# Editing a minibinder against a DUF1934 protein

An exposed β-strand poses a particular chemical problem. Its backbone offers hydrogen bonds, but water can satisfy those too, so a binder must also suit the side chains nearby. On this target, a DUF1934 domain-containing protein from Eubacteriales, those side chains were a mixture of acidic, polar and hydrophobic groups.

Target sequence: MKNKIPMNISIQTDQNIETPQGEPVSESVHTNAFGFLRETKNGMELEYLESKDKTFGDTVTTVSMLKDNIVAVNRIGALNTYMVFEEGKAHTCLYTGERVPVQLRIQTNRLRNSISPQGGKLDIDYTVQIAGNTAERSHILMSVSPHESILTS

Starting minibinder, 91 residues: PSFRGKKFRLTLTLPGDAKIESIFEGGKMKVIYDNVPSNVIFEHRAVHKALIEKNPDADDFYDLLLDMEIPALIYLAKKYGAKLKIEEEEL

All structures and binding outcomes here were predicted from modelled interfaces, and none was measured.

In the starting model, the binder's third strand paired with the target backbone at target S26, S28 and H30. Its first helix reached target Q15, E27, E50 and L79, and several of its side chains gathered around target F56. Below, target residues are always labelled as such, and all others belong to the binder. Each mutant was made from the current lead, meaning the best design up to that point, and compared with it.

## G27S, P37T and R45Q

The mutant combining G27S, P37T and R45Q ranked far worse than the starting design. It had no reliable bound arrangement, so only the old contacts offered clues. Loop residue G27 had grazed target E23, P37 had rested against target S51 and F56, and R45 in the first helix had formed a hydrogen bond to target Q15 and a salt bridge with target E27. Glutamine lacks arginine's charge and threonine lacks proline's rigidity, so either loss may have contributed.

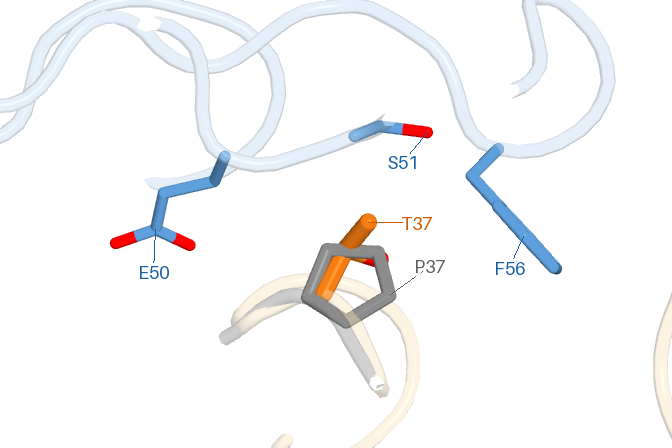
P37T overlaid on the earlier pose near target E50, S51 and F56, with the old side chain gray, the new one orange and target residues blue. Dashes in these pictures mark polar contacts in a single prediction; the description keeps to bonds found in a majority of the models.

## M29A, N35S and Y80S

Together, M29A, N35S and Y80S were predicted to diminish binding greatly. A29 and S35 kept their backbone hydrogen bonds to target S26 and H30, respectively, but the shorter S35 lost asparagine's bond to the backbone of target N32. In the second helix, S80 gave up tyrosine's packing against target T55 and F56. L14 and A18 also lost touch with target F56, suggesting that the hydrophobic enclosure around its ring had opened.

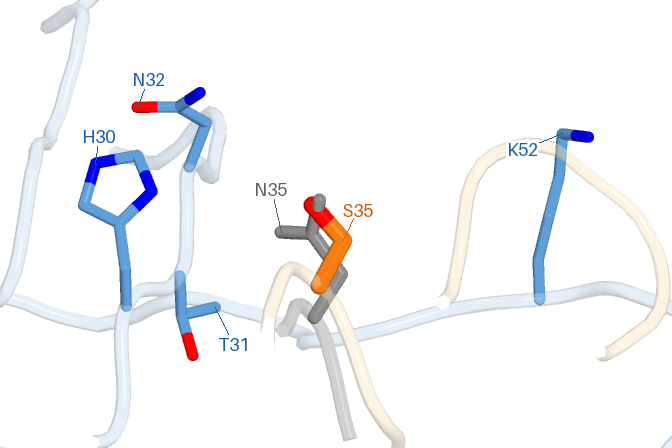
N35S beside target H30, T31, N32 and K52.

## K30R

K30R left the modelled interaction essentially unchanged and was not carried forward. On the third strand, lysine had only brushed target S26 and S28, whereas arginine lay against target S26. The edit preserved a long, positively charged side chain, and the added contact apparently counted for little.

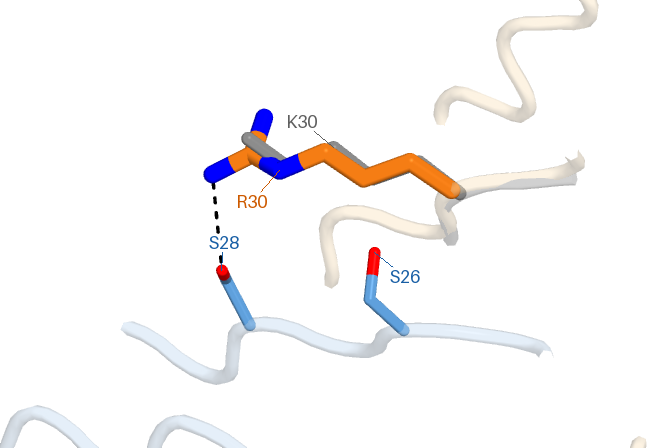
K30R beside target S26 and S28.

## P15N, K30Q and R45N

With P15N, K30Q and R45N, the modelled interaction became far weaker. The mutant could not be placed on the target with confidence. P15, on the first strand, had contacted target D53 and F56, while K30 had been marginal. Asparagine at position 45 is short and neutral, so it could not reproduce the salt bridge to target E27. That was a plausible cost, though the polar replacement for P15 could also have mattered.

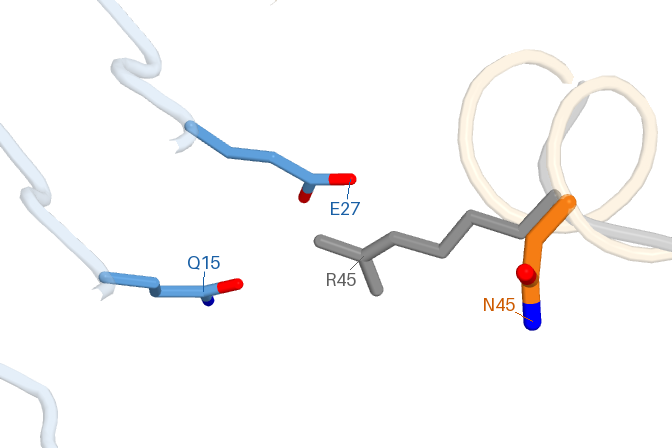
R45N overlaid on the earlier pose, with target Q15 and E27.

## K28S, N39Q and V40M

The K28S, N39Q and V40M mutant was predicted to bind much more weakly. Near the start of the first helix, N39 had hydrogen-bonded to the backbone of target F56 and nestled against target A78 and L79. Glutamine, one methylene longer, exchanged these contacts for packing against target F56. M40 touched that residue as valine had, and position 28 stayed peripheral, but L14 and P15 lost their packing. The longer side chains may have crowded their neighbours away from the ring.

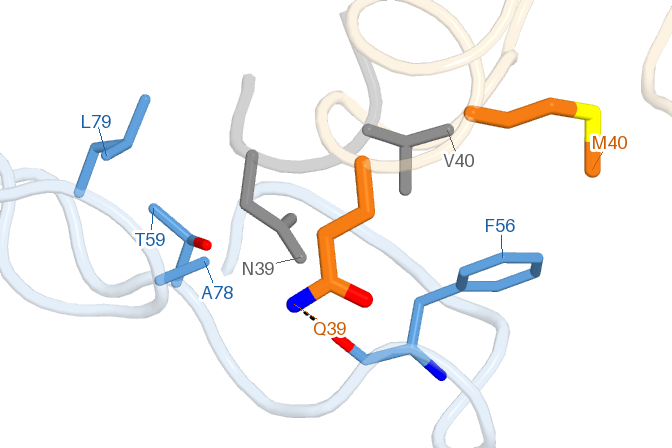
N39Q and V40M among target F56, T59, A78 and L79.

## V31I, Y33F and R45S

Combining V31I, Y33F and R45S was predicted to impair binding severely, and no dependable complex emerged. V31 and Y33 had paired with the target strand and leaned on target E27, with Y33 also covering target V29. Their replacements were chemically conservative, whereas serine removed the charge and reach of R45. Every mutant that replaced this arginine fared badly, although none changed it alone.

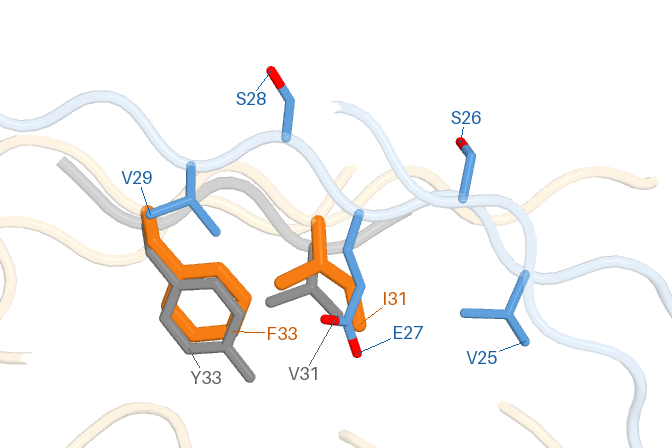
Y33F and V31I along the target strand from V25 to V29.

## F42H

F42H ranked about level with the current lead and was not kept. In the first helix, phenylalanine had lain against target L79. Histidine retained that contact and also reached target Y95, suggesting that this patch could accept a smaller, more polar ring without rewarding it.

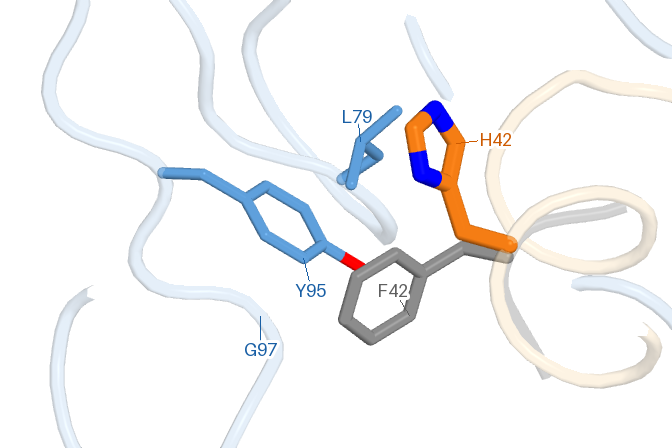
F42H near target L79, Y95 and G97.

## F61Y

F61Y was predicted to boost binding, and this mutant became the current lead. F61, in the second helix, had made no consistent contact with the target, but tyrosine settled against target T19 and P24 in the loop preceding the paired strand. Tyrosine keeps the aromatic ring and adds a hydroxyl, which may suit a partly exposed, polar loop. No hydrogen bond from that hydroxyl to the target appeared, so the new packing was the likelier explanation.

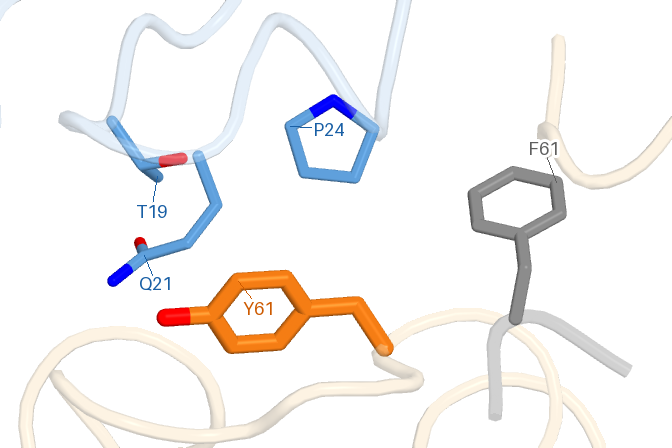
F61Y near target T19, Q21 and P24, with the old binder overlaid on the new pose.

## V31Q, P37A and N39M

Adding V31Q, P37A and N39M to the F61Y lead made the modelled interaction much weaker, with no trustworthy pose. V31 had paired with target S26 and S28, and glutamine favors a strand less than valine does. Alanine offered less surface than P37 had presented to target S51 and F56. Methionine lacked the amide through which N39 had bonded to the backbone of target F56. Any of these differences could have contributed.

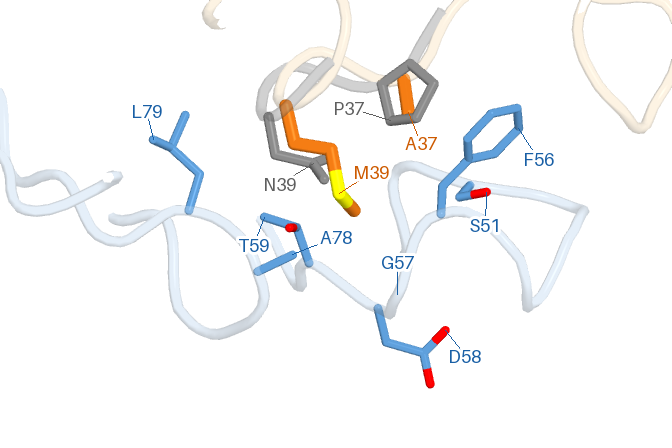
N39M and P37A overlaid on the earlier pose, near target S51, F56, A78 and L79.

## N39H

On its own, N39H ranked worse than the current lead. Histidine preserved the hydrogen bond to the backbone of target F56 and the contacts with target A78 and L79, and even added packing against target F56. The contacts therefore did not explain the decline. A compact amide may simply have fitted this space better than a ring.

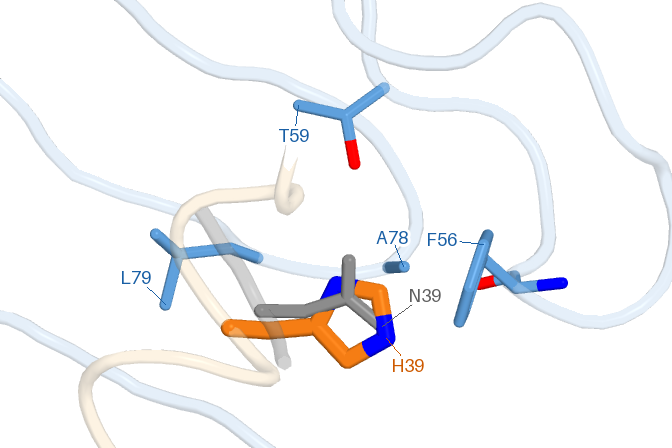
N39H among target F56, T59, A78 and L79.

## V36T, F42L and A58I

Far weaker binding was predicted for V36T, F42L and A58I together, and the mutant's position on the target was uncertain. Loop residues V36 and A58 had only skimmed target T31 and Q21, respectively. In the current lead, F42 contacted both target L79 and Y95. Leucine lacks the flat ring shared by phenylalanine and the tolerated histidine, but the loop edits might equally have disturbed the binder's shape.

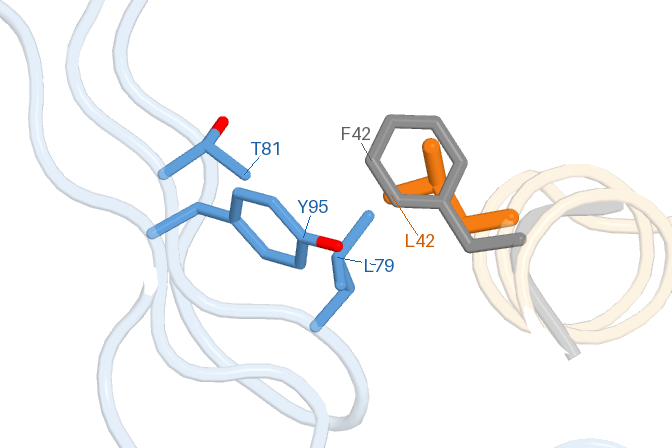
F42L overlaid on the earlier pose, with target L79, T81 and Y95.

## K28R, M29A and I52V

The mutant carrying K28R, M29A and I52V was predicted to bind more tightly and became the current lead, retaining F61Y. On the third strand, R28 packed against target P24, which lysine had scarcely reached. A29 gave up methionine's contact with target V25 but kept its backbone hydrogen bonds to target P24 and S26. In the first helix, V52 lost isoleucine's glancing contacts.

Elsewhere, R4 gained a salt bridge with target E23 and P37 met target E50, although D60 came close to the like charge of target E23. Smaller side chains at positions 29 and 52 may have let the target loop settle differently, but no single edit could be credited.

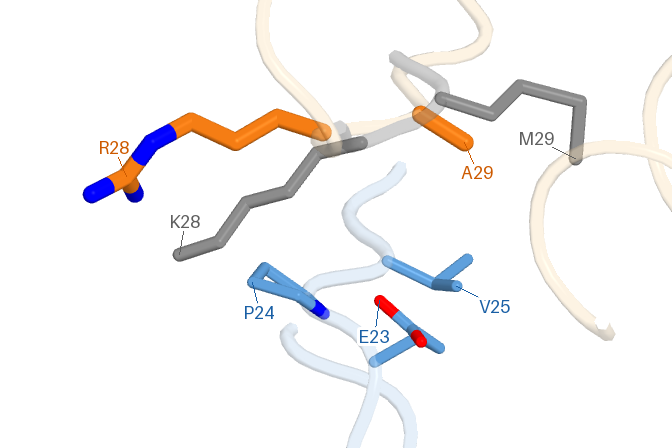
M29A and K28R beside target E23, P24 and V25.

## I32V, S38G and Y80F

The modelled interaction weakened with I32V, S38G and Y80F. Position 32 hardly touched the target before or after, and F80 maintained the aromatic contact with target F56 while adding target T55. The clearest loss lay at the start of the first helix. Glycine kept a backbone hydrogen bond to target E50, but lacked the hydroxyl that serine had used to bond to target E50 and R75.

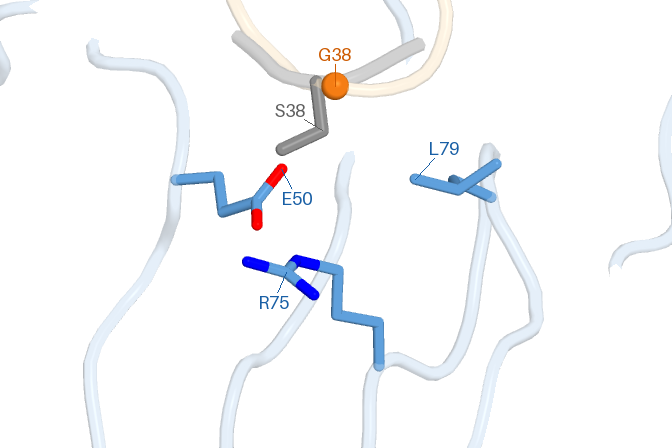
S38G near target E50, R75 and L79.

## G16L, A46G and L65E

G16L, A46G and L65E together ranked far below the current lead and gave no convincing complex. G16 had lightly touched target D53, L65 had grazed target V25, and A46 had no regular target contact. The damage may thus have arisen within the binder. Leucine restricts a loop more than glycine does, glycine tends to destabilize a helix, and glutamate is a poor substitute for a hydrophobic residue.

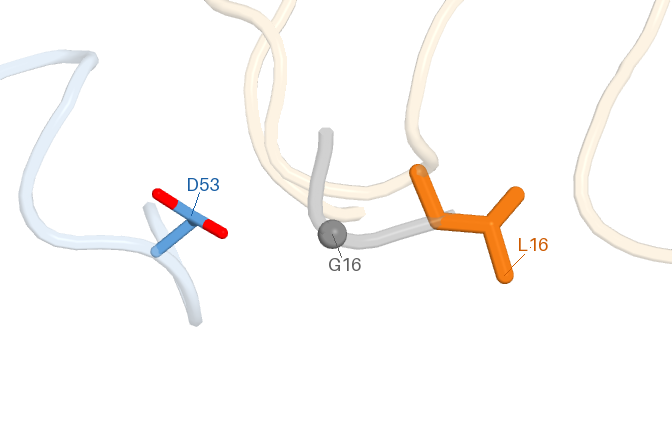
G16L overlaid on the earlier pose, beside target D53.

## A29L, Y33M and K83E

The edits A29L, Y33M and K83E were predicted to diminish binding. L29 restored packing against target V25 but lost the backbone hydrogen bond to target P24, and Y61 lost contact with target T19 and E23. M33 kept its strand pairing and its contact with target V29, but no longer lay against target E27. Position 83 stayed off the interface. Added bulk at position 29 and the missing ring at position 33 were both plausible causes.

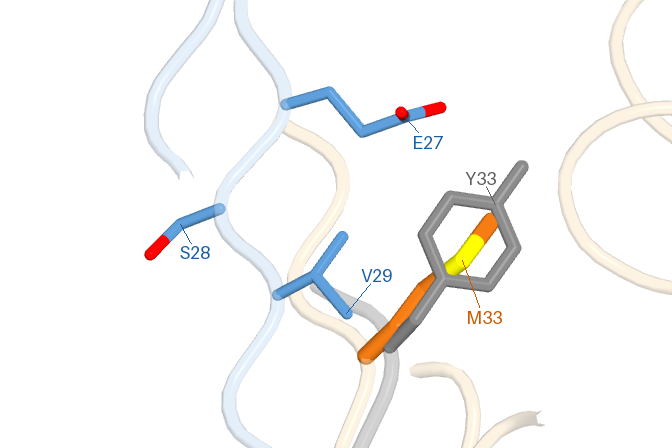
Y33M beside target E27, S28 and V29.

## S38G

Made alone, S38G was predicted to impair binding. The backbone hydrogen bond to target E50 again survived, while the side-chain bonds to target E50 and R75 and the packing against target R75 disappeared. R45 also lost its bond to target Q15. Serine's small hydroxyl seemed well suited to this oppositely charged pair, and its removal could have accounted for the earlier decline with I32V and Y80F.

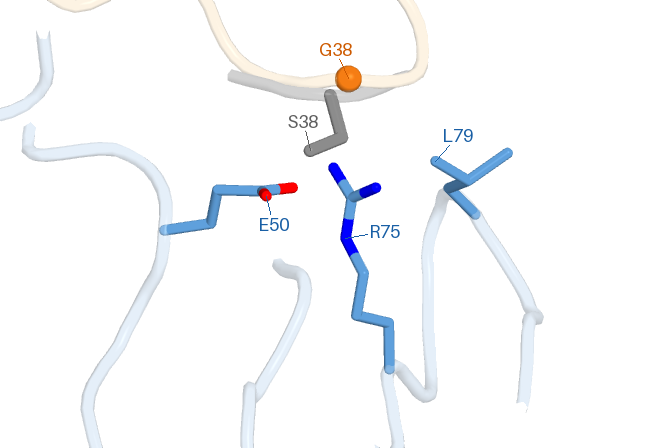
The single edit S38G, with target E50, R75 and L79.

## Y33F

The Y33F mutant was predicted to bind more weakly than the current lead. Phenylalanine retained tyrosine's packing against target E27 and V29 and its backbone bonds to target S28 and H30, so the local contacts offered no explanation. Farther away, R4 lost its salt bridge with target E23 and R28 left target P24, while P15 and A58 gained contacts. Removing the hydroxyl may have shifted how the binder sat.

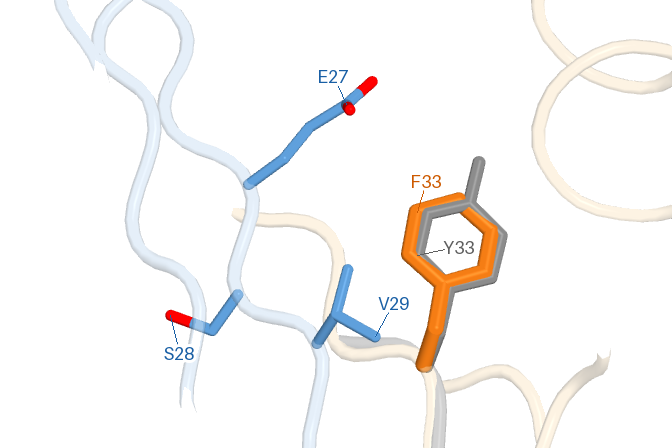
Y33F beside target E27, S28 and V29.

## The final design

The best design carried K28R, M29A, I52V and F61Y. It ranked better than the starting design, and its interface was predicted with confidence.

Final sequence: PSFRGKKFRLTLTLPGDAKIESIFEGGRAKVIYDNVPSNVIFEHRAVHKALVEKNPDADDYYDLLLDMEIPALIYLAKKYGAKLKIEEEEL

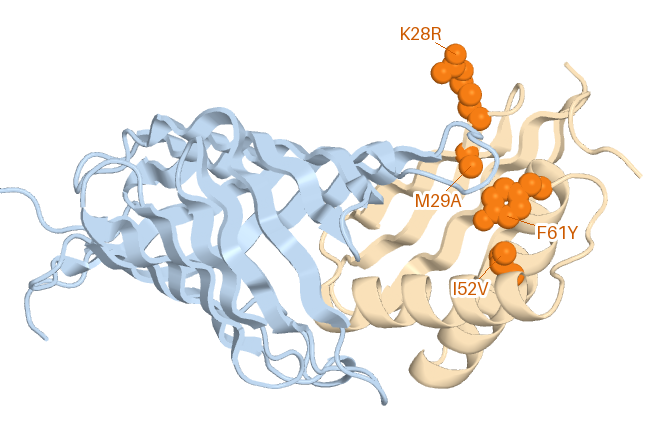
The final complex, with the target pale blue, the binder pale orange and side chains that differ from the start as orange spheres.

## What this target wants from a binder

The predictions favored backbone pairing from binder positions 29, 31, 33 and 35 to target P24, S26, S28 and H30. Tyrosine was preferred over phenylalanine at position 33, while alanine sufficed at position 29. Target F56 was enclosed by the largely hydrophobic L14, P15, A18, P37, V40 and Y80, and either phenylalanine or histidine at position 42 served against target L79 and Y95.

Among polar residues, the favored designs kept serine at position 38 for target E50 and R75, asparagine at position 39 for the backbone of target F56, and arginine at position 45 for target Q15 and E27. At the target loop from T19 to P24, predicted binding improved with tyrosine at position 61, and again with R28, A29 and V52 as a group.

The predictions argued most directly against removing the hydroxyl of S38 or Y33 and against enlarging N39. Combined edits also cautioned against neutralizing R45, replacing P37, stripping the packing around target F56, or making drastic changes to residues that may support the binder's fold.